Designing a minibinder against a thioredoxin-dependent peroxiredoxin

How does a small protein grip a surface that is partly greasy chain and partly polar patch? In this thioredoxin-dependent peroxiredoxin from Betaproteobacteria, the site combines a largely hydrophobic N-terminal stretch with aromatic and charged residues farther along the sequence. A binder has to cover the nonpolar groups without stranding charges or backbone groups that would otherwise bond to water.

Target sequence: MTRRILARLAAFGLASIGLSPALAALDIGDPVPKFTATAALGGKAFTYSLADALAKGPVVVYFFPAAGTTDCNIEAHAFAEAMEQFEAVGASVIGVSADDIETLKDFSVKQCQSKFPVAADRSKVVIEGFDAVMQTRPDFANRLSYVVAPNGTVAYYYQNLNPDKHVERMLNALKALPKQTAQR

Starting binder, 70 residues: QEPEATAEFEEQDGQLIPKFKGPGAKALQDKFMKKYVEILKKNGIDPIKAPSPEEQQIMVKEMQKYLDSQ

Predicted structure:
């Protein structure tokens, strides 16, 4: 016997209620894949290593569906504007999508403001390893952000197609980390 | 009676996030997601961008109608 769950309608006023697709994400405390990938920073490709980044401090790994779309541009701008705040707490940022490296070179300059790298995951091996496939469009990454602690585990995650709160949620989670985990 | 899969909803930032638990949770999730995609396509809603308030209401209303019919 299957139970039905009633969704609350948004007719009650200021808090509109939407319906998210089913959440798929790594759980808090899970180890992450310590990937390497071709990434772009300031229009130049390089090999990114999550393990190398984690040796320096916590890492925000954020997934986005498609470079050059309105919501992806908004999110990348928000991360770029906040990079000094991330750096102040010893964190670095890496964006990940299934876009090709040539698309991400342009995106890294125009939208990321050359402030943080973005990795090309055309094969979706990284996206799949973080359980970040968009279930409604499996050829894309979901809009999903992780704080990865220096020990390589998920400290926090936030999934929302709305780009507006990802940076705030990442910064708040980073400030809640024990400071001892950020030391070399 | 044996336990069956259930769906619960968690509210986060104005979104109802479905959670599936119990034996057969994967099958129930797949059934939910199939219908979710059907509603998006029927209404021309772009799955990659954040939905408008009107699109949010369409998704909630159509999914509730489907769930009530099950």
């Amino acid at each position: 016997m299957t139970r039905r769950i009633l969704a609350r309608l948004a007719a009650f006023g200021l808090a509109s209620i939407g319906l998210s697709p089913a959440l798929a994400a790594l759980d808090i405390g899970d180890p992450v894949p310590k990937f390497t990938a071709t990434a772009a920073l300031g229009g130049k490709a390089f090999t990114y290593s999550l393990a190398d980044a984690l040796a320096k401090g916590p890492v925000v790994v954020y997934f986005f569906p498609a470079a050059g779309t309105t919501d992806c541009n908004i999110e990348a701008h928000a991360f770029a504007e906040a990079m000094e705040q991330f750096e102040a707490v010893g964190a670095s940022v890496i964006g990940v999508s299934a876009d090709d490296i040539e698309t991400l070179k342009d995106f890294s300059v125009k939208q990321c403001q050359s402030k943080f790298p973005v990795a090309a995951d055309r094969s979706k091996v990284v996206i799949e390893g973080f359980d970040a496939v968009m279930q409604t469009r499996p050829d894309f990454a979901n809009r999903l952000s992780y704080v990865v602690a220096p020990n390589g585990t998920v400290a926090y995650y936030y999934q929302n197609l709305n780009p507006d709160k990802h940076v705030e949620r990442m910064l708040n989670a980073l400030k809640a980390l024990p400071k001892q985990t950020a030391q070399r | 009676q044996e336990p069956e899969a259930t769906a619960e909803f968690e509210e986060q930032d104005g979104q109802l996030i479905p959670k599936f638990k119990g034996p057969g949770a994967k099958a129930l999730q797949d059934k939910f997601m199939k219908k979710y995609v059907e509603i998006l396509k029927k209404n021309g809603i772009d799955p990659i961008k954040a939905p408008s308030p009107e699109e949010q209401q369409i998704m909630v209303k159509e999914m509730q109608k489907y769930l009530d019919s099950q």

Nothing here is measured in a laboratory: the structures are computed, and each effect is judged by how a prediction model rates the interface. Every replacement is made in the binder and compared with the baseline, the best design up to that point.

Trial 1. What do p.Phe32Tyr and p.Gln56Asn, one in each helix, do to the starting design? Prediction: binding is stronger. Binder Phe32 rests against target Leu19; tyrosine keeps that contact, reaches target Pro21 and hydrogen-bonds to the backbone of target Ser20. Binder Asn56 touches target Gly18, as the glutamine does. The added hydrogen bond is a plausible cause, though the two replacements are not separated. Both enter the baseline.

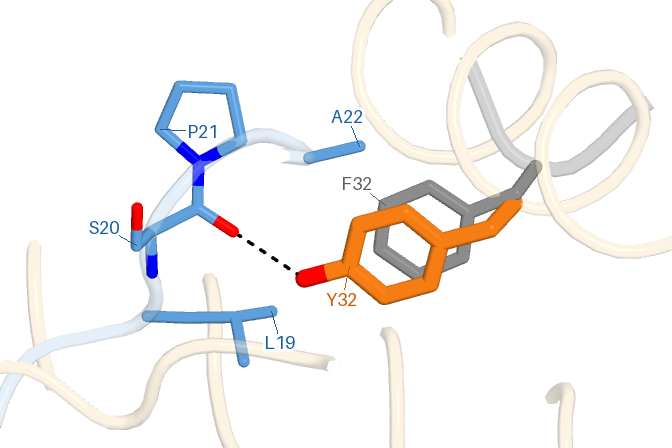
The p.Phe32Tyr replacement beside target Leu19, Ser20 and Pro21, with the old side chain gray, the new one orange and target residues blue. These views use one predicted model apiece and draw its polar contacts as dashes; a bond that most other predictions lack is treated as absent in the text.

Trial 2. How does the design respond to p.Asp13Trp, p.Tyr32Met and p.Val60Ala? Prediction: a large loss, with no reliable bound arrangement. In the baseline, the binder's loop residue Asp13 hydrogen-bonds to target Tyr158 and forms salt bridges with target Lys165 and Arg169, which tryptophan cannot do. Methionine lacks the hydroxyl of binder Tyr32, and alanine offers less surface to target Leu9 and Gly18. Any of these could contribute.

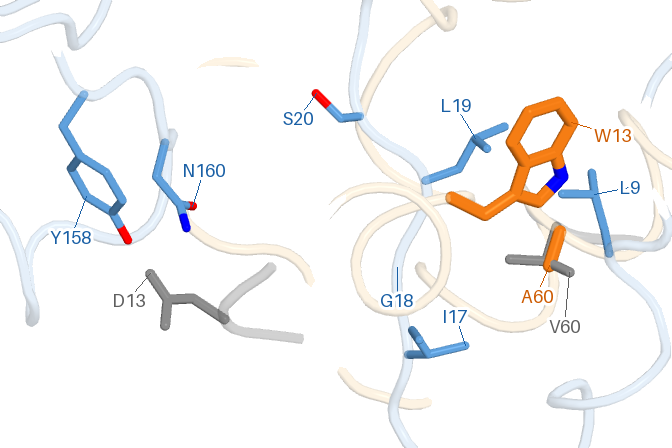
The p.Asp13Trp and p.Val60Ala replacements, laid onto the baseline pose, with target Leu9, Gly18 and Tyr158.

Trial 3. What follows from combining p.Glu4Leu, p.Ala7Ile and p.Tyr36Arg? Prediction: a far poorer binder, which the model cannot place with confidence. Binder Glu4 and Ala7 have no consistent target partners. Binder Tyr36, in the first helix, hydrogen-bonds to the backbone of target Leu19 and lies against target Leu19, Ser20, Pro21 and Thr136. Trading that ring for a flexible, charged chain is the likeliest source of the loss.

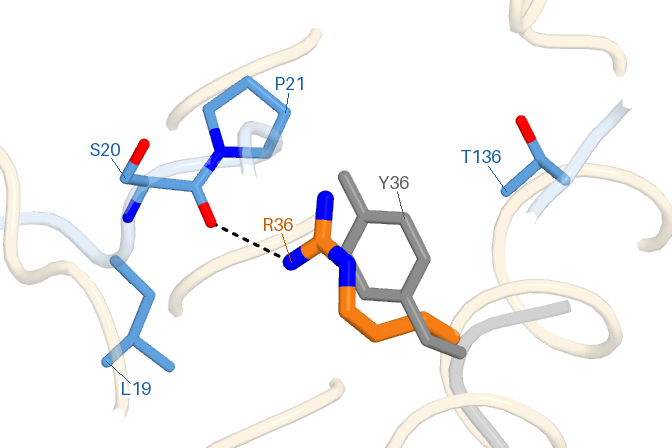
The p.Tyr36Arg replacement among target Leu19, Ser20, Pro21 and Thr136.

Trial 4. Do p.Glu4Val, p.Ala7Ser and p.Leu67Phe, near the two ends of the binder, help or hinder? Prediction: binding is much weaker. Binder position 4 still has no regular partner, binder Ser7 gains a hydrogen bond to the backbone of target Ile5, and binder Phe67 meets target Leu6 as the leucine does. Elsewhere, binder Pro18 leaves target Ser20 and binder Met59 leaves target Leu19. These modest shifts do not readily explain so large an effect.

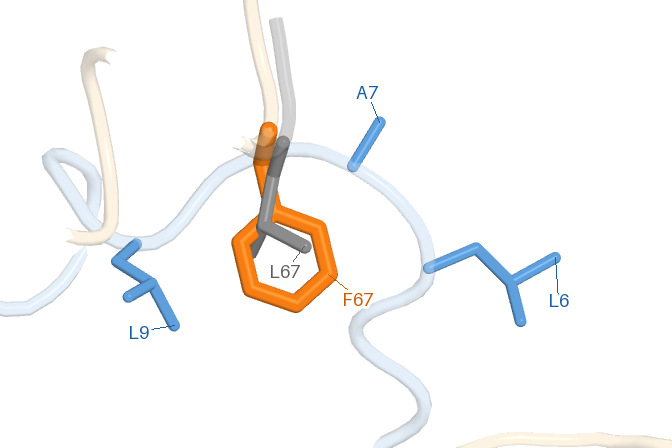
The p.Leu67Phe replacement near target Leu6, Ala7 and Leu9.

Trial 5. What happens with p.Ala50Asn, p.Val60Gln and p.Leu67Val? Prediction: the set is strongly unfavorable. Binder Asn50 keeps the backbone hydrogen bond to target Asp71 and adds contact with target Leu161. Binder Gln60 gives up target Leu9 while bonding to the backbone of target Leu14 and Ile17, and binder Val67 only grazes target Leu6. Binder Phe9 also loses target Leu19. The new hydrogen bonds may fail to repay the lost nonpolar packing.

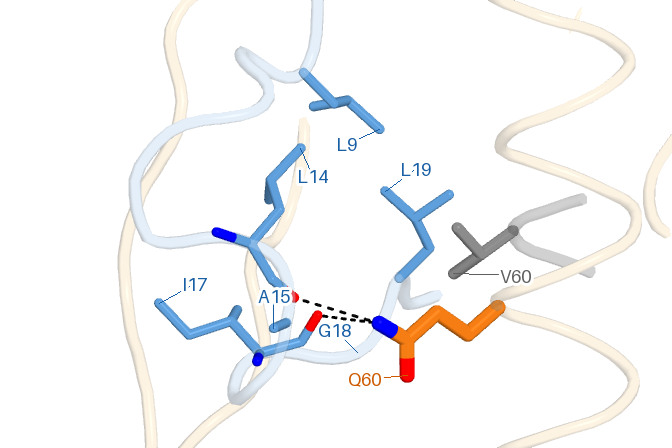
The p.Val60Gln replacement with target Leu9, Leu14, Ile17 and Gly18.

Trial 6. How do p.Phe20His, p.Tyr32Arg and p.Asn56His fare together? Prediction: a steep loss, leaving no dependable complex. Binder Phe20, in the second strand, only brushes target Ala22, and binder Asn56 sits against target Gly18. Arginine at binder position 32 would bring a charge to target Leu19 and Pro21, where the tyrosine ring lies. That looks costly, but the two histidines may share the blame.

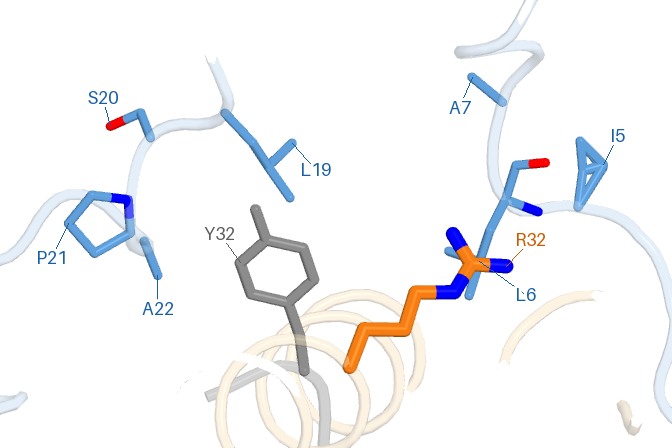
The p.Tyr32Arg replacement, laid onto the baseline pose, near target Leu19, Ser20 and Pro21.

Trial 7. What is the effect of pairing p.Tyr36Val with p.Ile48His? Prediction: binding is far weaker, and no convincing pose emerges. Valine can neither span the surface that binder Tyr36 covers nor supply its hydrogen bond to target Leu19. Binder Ile48, in the loop between the helices, nestles against target Pro65, Met134 and Phe140, a nonpolar patch that probably suits histidine less well. Two separate contact areas change at once.

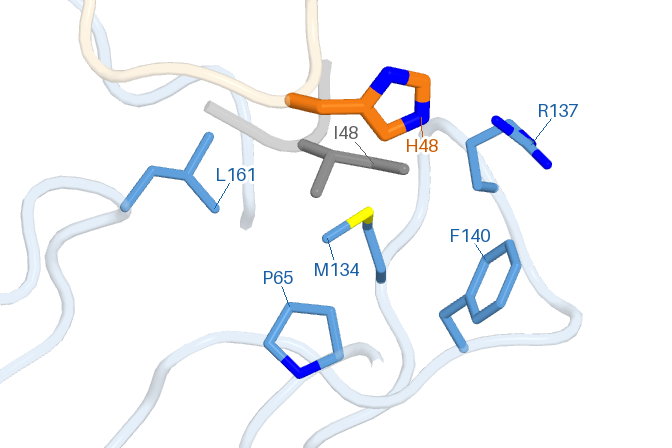
The p.Ile48His replacement near target Pro65, Met134 and Phe140.

Trial 8. What does p.Ile48Tyr do by itself? Prediction: a much poorer binder. The tyrosine retains the isoleucine's partners, target Pro65, Met134 and Phe140, and adds target Arg137. Farther away, binder Phe9 loses target Leu19, and binder Pro18 slips from target Ser20 and Pro21 while gaining a backbone bond to target Leu23. The larger ring may shift how the whole binder sits, so touching more residues locally need not mean a better fit.

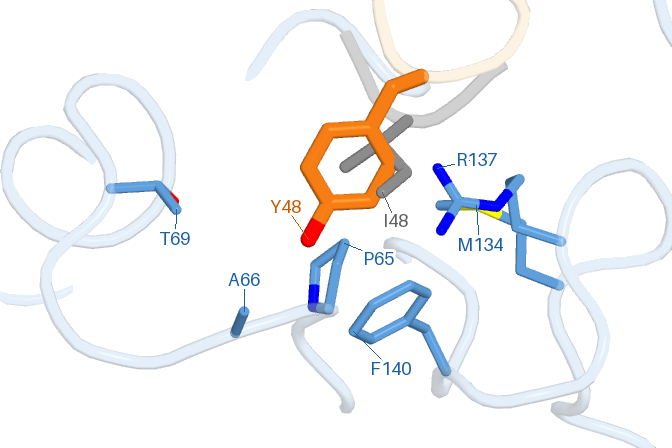
The p.Ile48Tyr replacement with target Pro65, Met134, Arg137 and Phe140.

Trial 9. Where do p.Phe9Leu and p.Leu28Ile leave the design? Prediction: binding is essentially unchanged. Binder Leu9, in the first strand, loses the phenylalanine's contact with target Leu19, while binder Ile28, in the first helix, finds a new one with target Ile5. Either these contacts matter little or the changes offset each other. Neither replacement is kept.

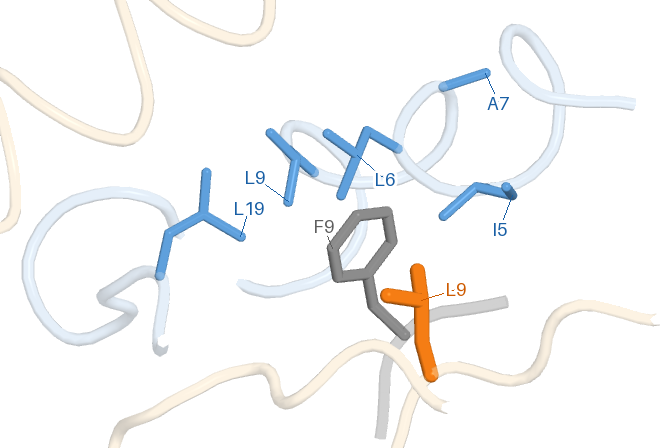
The p.Phe9Leu replacement near target Ile5, Leu9 and Leu19.

Trial 10. How does the second helix respond to p.Asn56Ile? Prediction: the replacement is unfavorable. Binder Asn56 fits against target Gly18, whereas isoleucine makes only glancing contact with target Gly18 and Leu19. Binder Phe9 and Pro18 also lose some of their packing. Glycine leaves its backbone exposed, which may suit an amide such as asparagine or glutamine better than a branched hydrocarbon.

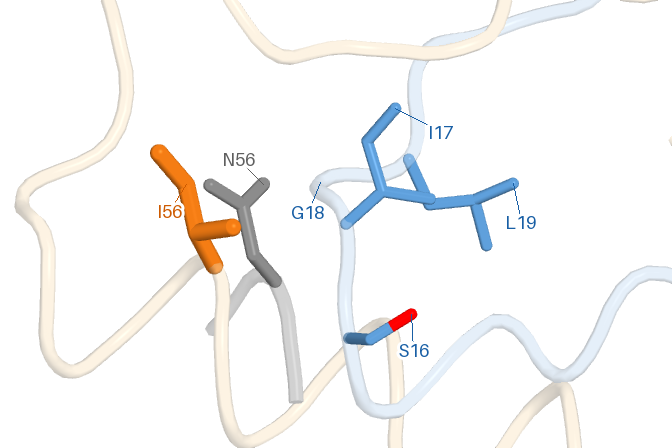
The p.Asn56Ile replacement beside target Ile17, Gly18 and Leu19.

Trial 11. What comes of p.Ala50Leu, in the loop between the helices? Prediction: a gain in binding. The leucine preserves the backbone hydrogen bond to target Asp71 and the contact with target Asn162, and extends to target Leu161. Binder Gln12 gains a backbone hydrogen bond with target Asn160 and binder Asp46 a salt bridge with target Arg137, although binder Tyr32 loses target Leu19 and binder Val60 loses target Gly18. Asparagine also reaches target Leu161 in trial 5, so the benefit may lie in giving it a nonpolar partner. Leu50 joins the baseline.

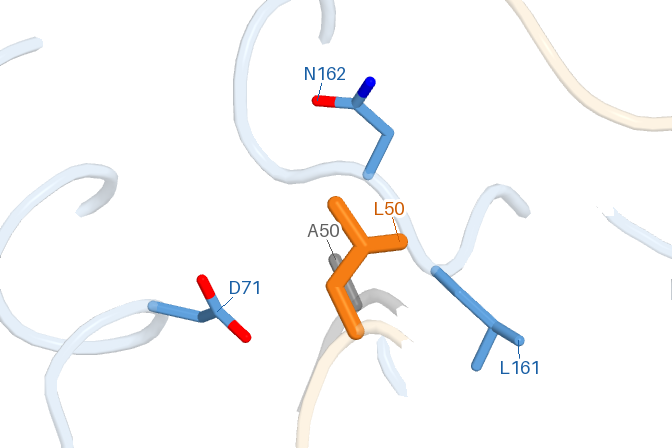
The p.Ala50Leu replacement with target Asp71, Leu161 and Asn162.

Trial 12. What do p.Tyr32Leu, p.Tyr36Lys and p.Asp46Ser do to this baseline? Prediction: binding is much weaker, with no trustworthy placement on the target. Both binder tyrosines go, and with them the ring packing around target Pro21 and their hydrogen bonds to the backbone of target Ser20 and Leu19. Serine also lacks the charge that pairs binder Asp46 with target Arg137. The individual costs cannot be untangled.

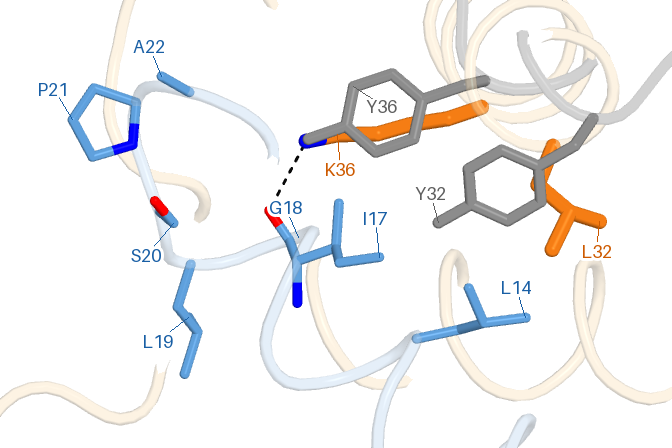
The p.Tyr36Lys and p.Tyr32Leu replacements near target Leu19, Ser20 and Pro21.

Trial 13. How does the combination of p.Gln12His, p.Asp13Gly and p.Val60Gln turn out? Prediction: it is heavily unfavorable, and the pose becomes uncertain. Binder Gln12 lies against target Tyr158 and bonds to target Asn160, while binder Val60 now only skims the target. Glycine removes the carboxylate with which binder Asp13 engages target Tyr158 and Arg169, and may loosen the turn between the strands. As in trial 2, losing the aspartate is a reasonable suspect, but it is not tested alone.

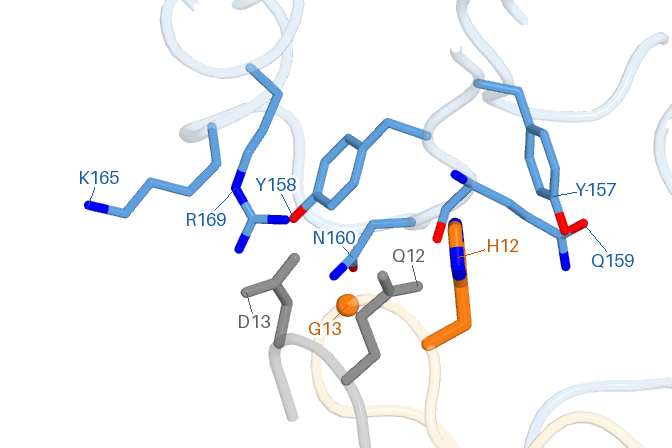
The p.Asp13Gly and p.Gln12His replacements near target Tyr158, Asn160, Lys165 and Arg169.

Trial 14. What happens when p.Glu8Trp and p.Pro53Trp are introduced? Prediction: a major loss, without a credible bound structure. Binder Glu8, in the first strand, has no lasting target contact, and binder Pro53, early in the second helix, scarcely meets target Ala15. The old contacts therefore explain little. Two bulky rings might crowd the target or disturb the binder's own fold.

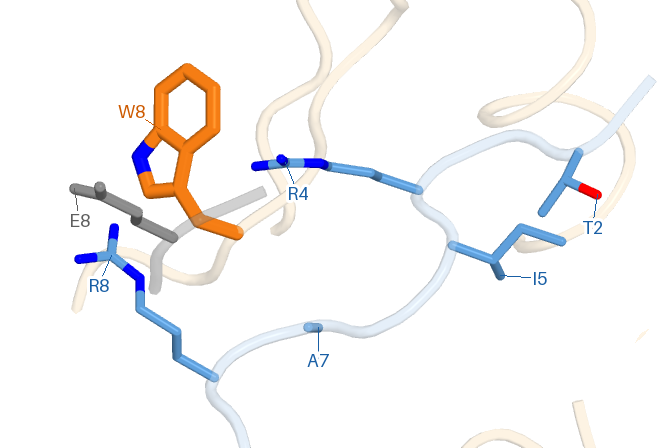
The p.Glu8Trp replacement near target Arg4, Ile5 and Arg8.

Trial 15. What is the result of p.Tyr32Phe together with p.Lys41Glu? Prediction: a far poorer binder. Binder Phe32 lies against target Leu19 and Pro21 but cannot make the tyrosine's hydrogen bond to the backbone of target Ser20. Binder position 41 has no stable target contact with either side chain. Together with trial 1, this points to the hydroxyl, although the charge reversal could act indirectly.

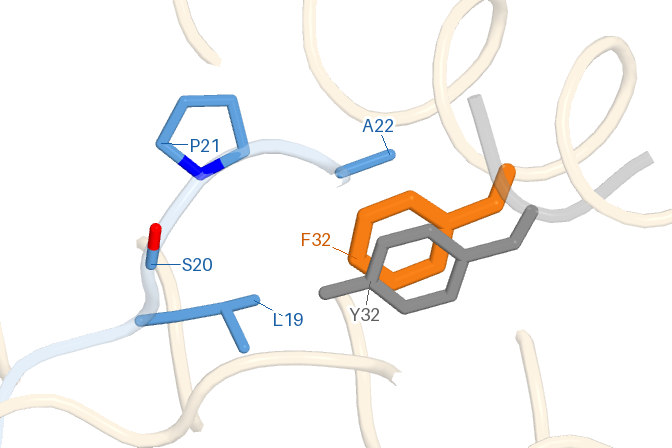
The p.Tyr32Phe replacement beside target Leu19, Ser20 and Pro21.

Trial 16. What does p.Pro53Glu do alone? Prediction: no appreciable change in binding. Where the proline hardly reaches target Ala15, the glutamate settles against target Ala15 and Ser16, and binder Glu4 picks up target Thr2. Neither neighbor of the new carboxylate offers it a positive charge, which may be why the closer contact adds little. The baseline stands.

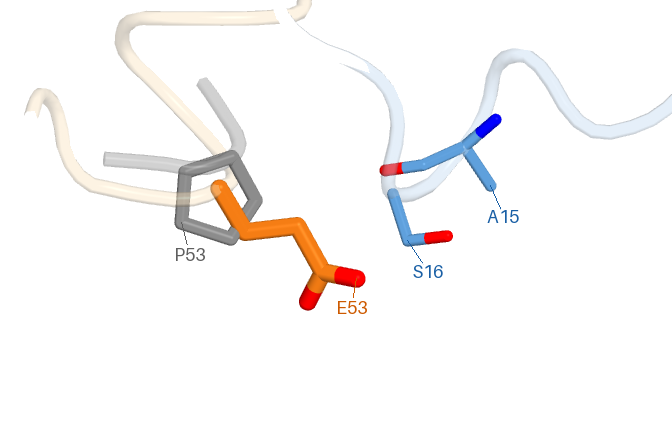
The p.Pro53Glu replacement next to target Ala15 and Ser16.

Trial 17. What if p.Pro53Glu comes with p.Ala7Val and p.Lys49Ser? Prediction: a better binder. Binder Glu53 again meets target Ala15 and Ser16, and binder Gln15 gains target Leu161. Binder Val7 and Ser49 only brush target Ile5 and Asp71 respectively, much like the residues they replace. Since the glutamate alone is neutral, the gain seems to need at least one of the other replacements, but the contacts do not show why. All three are kept.

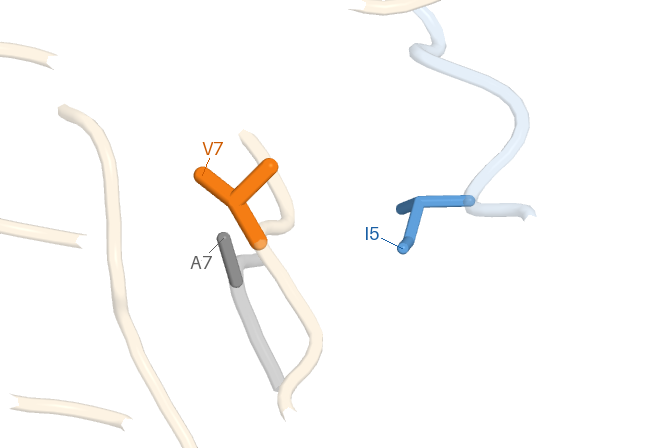
The p.Ala7Val replacement near target Ile5.

The design from trial 17 is the best overall, a far better predicted binder than the start, with a confidently modelled interface. It carries p.Ala7Val, p.Phe32Tyr, p.Lys49Ser, p.Ala50Leu, p.Pro53Glu and p.Gln56Asn.

Final binder: QEPEATVEFEEQDGQLIPKFKGPGAKALQDKYMKKYVEILKKNGIDPISLPSEEENQIMVKEMQKYLDSQ

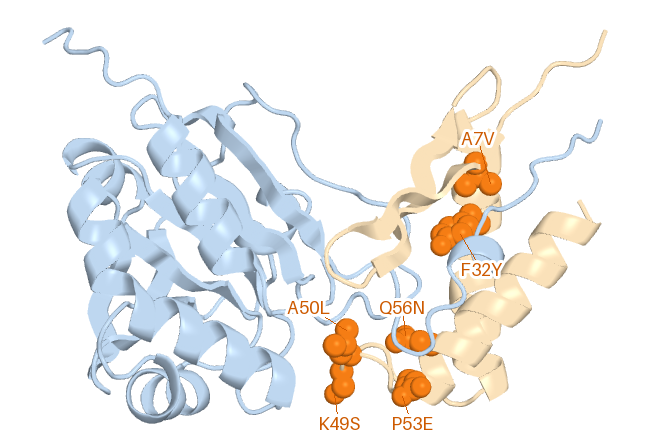
The whole final complex, with the target pale blue, the binder pale orange and the side chains that differ from the start shown as orange spheres.

What does this target want from a binder? The predictions favor holding its Gly18 to Ala22 stretch by the backbone as well as the side chains. Binder Gly14 and Leu16 pair with that backbone directly, while binder Tyr32 and Tyr36 each supply a ring for packing and a hydrogen bond. Binder Phe9, Met59 and Met63 give target Leu19 nonpolar cover, and an amide at binder position 56 suits target Gly18 better than isoleucine does.

On the rest of the site, the predictions favor moderately sized aliphatic residues: binder Ile48 against target Met134 and Phe140, and binder Leu50 against target Leu161. They also favor keeping binder Asp13 facing target Tyr158 and Arg169, with binder Asp46 opposite target Arg137. Support is most direct at binder positions 48, 50 and 56, which are changed singly; the case for the tyrosines and aspartates rests on combined replacements.

The predictions argue against giving up either tyrosine or Asp13, putting a ring at binder position 48, or adding tryptophans together at the margins. Extra contacts alone are no guarantee of stronger predicted binding, since a side chain can reach more of the target while the fit elsewhere suffers.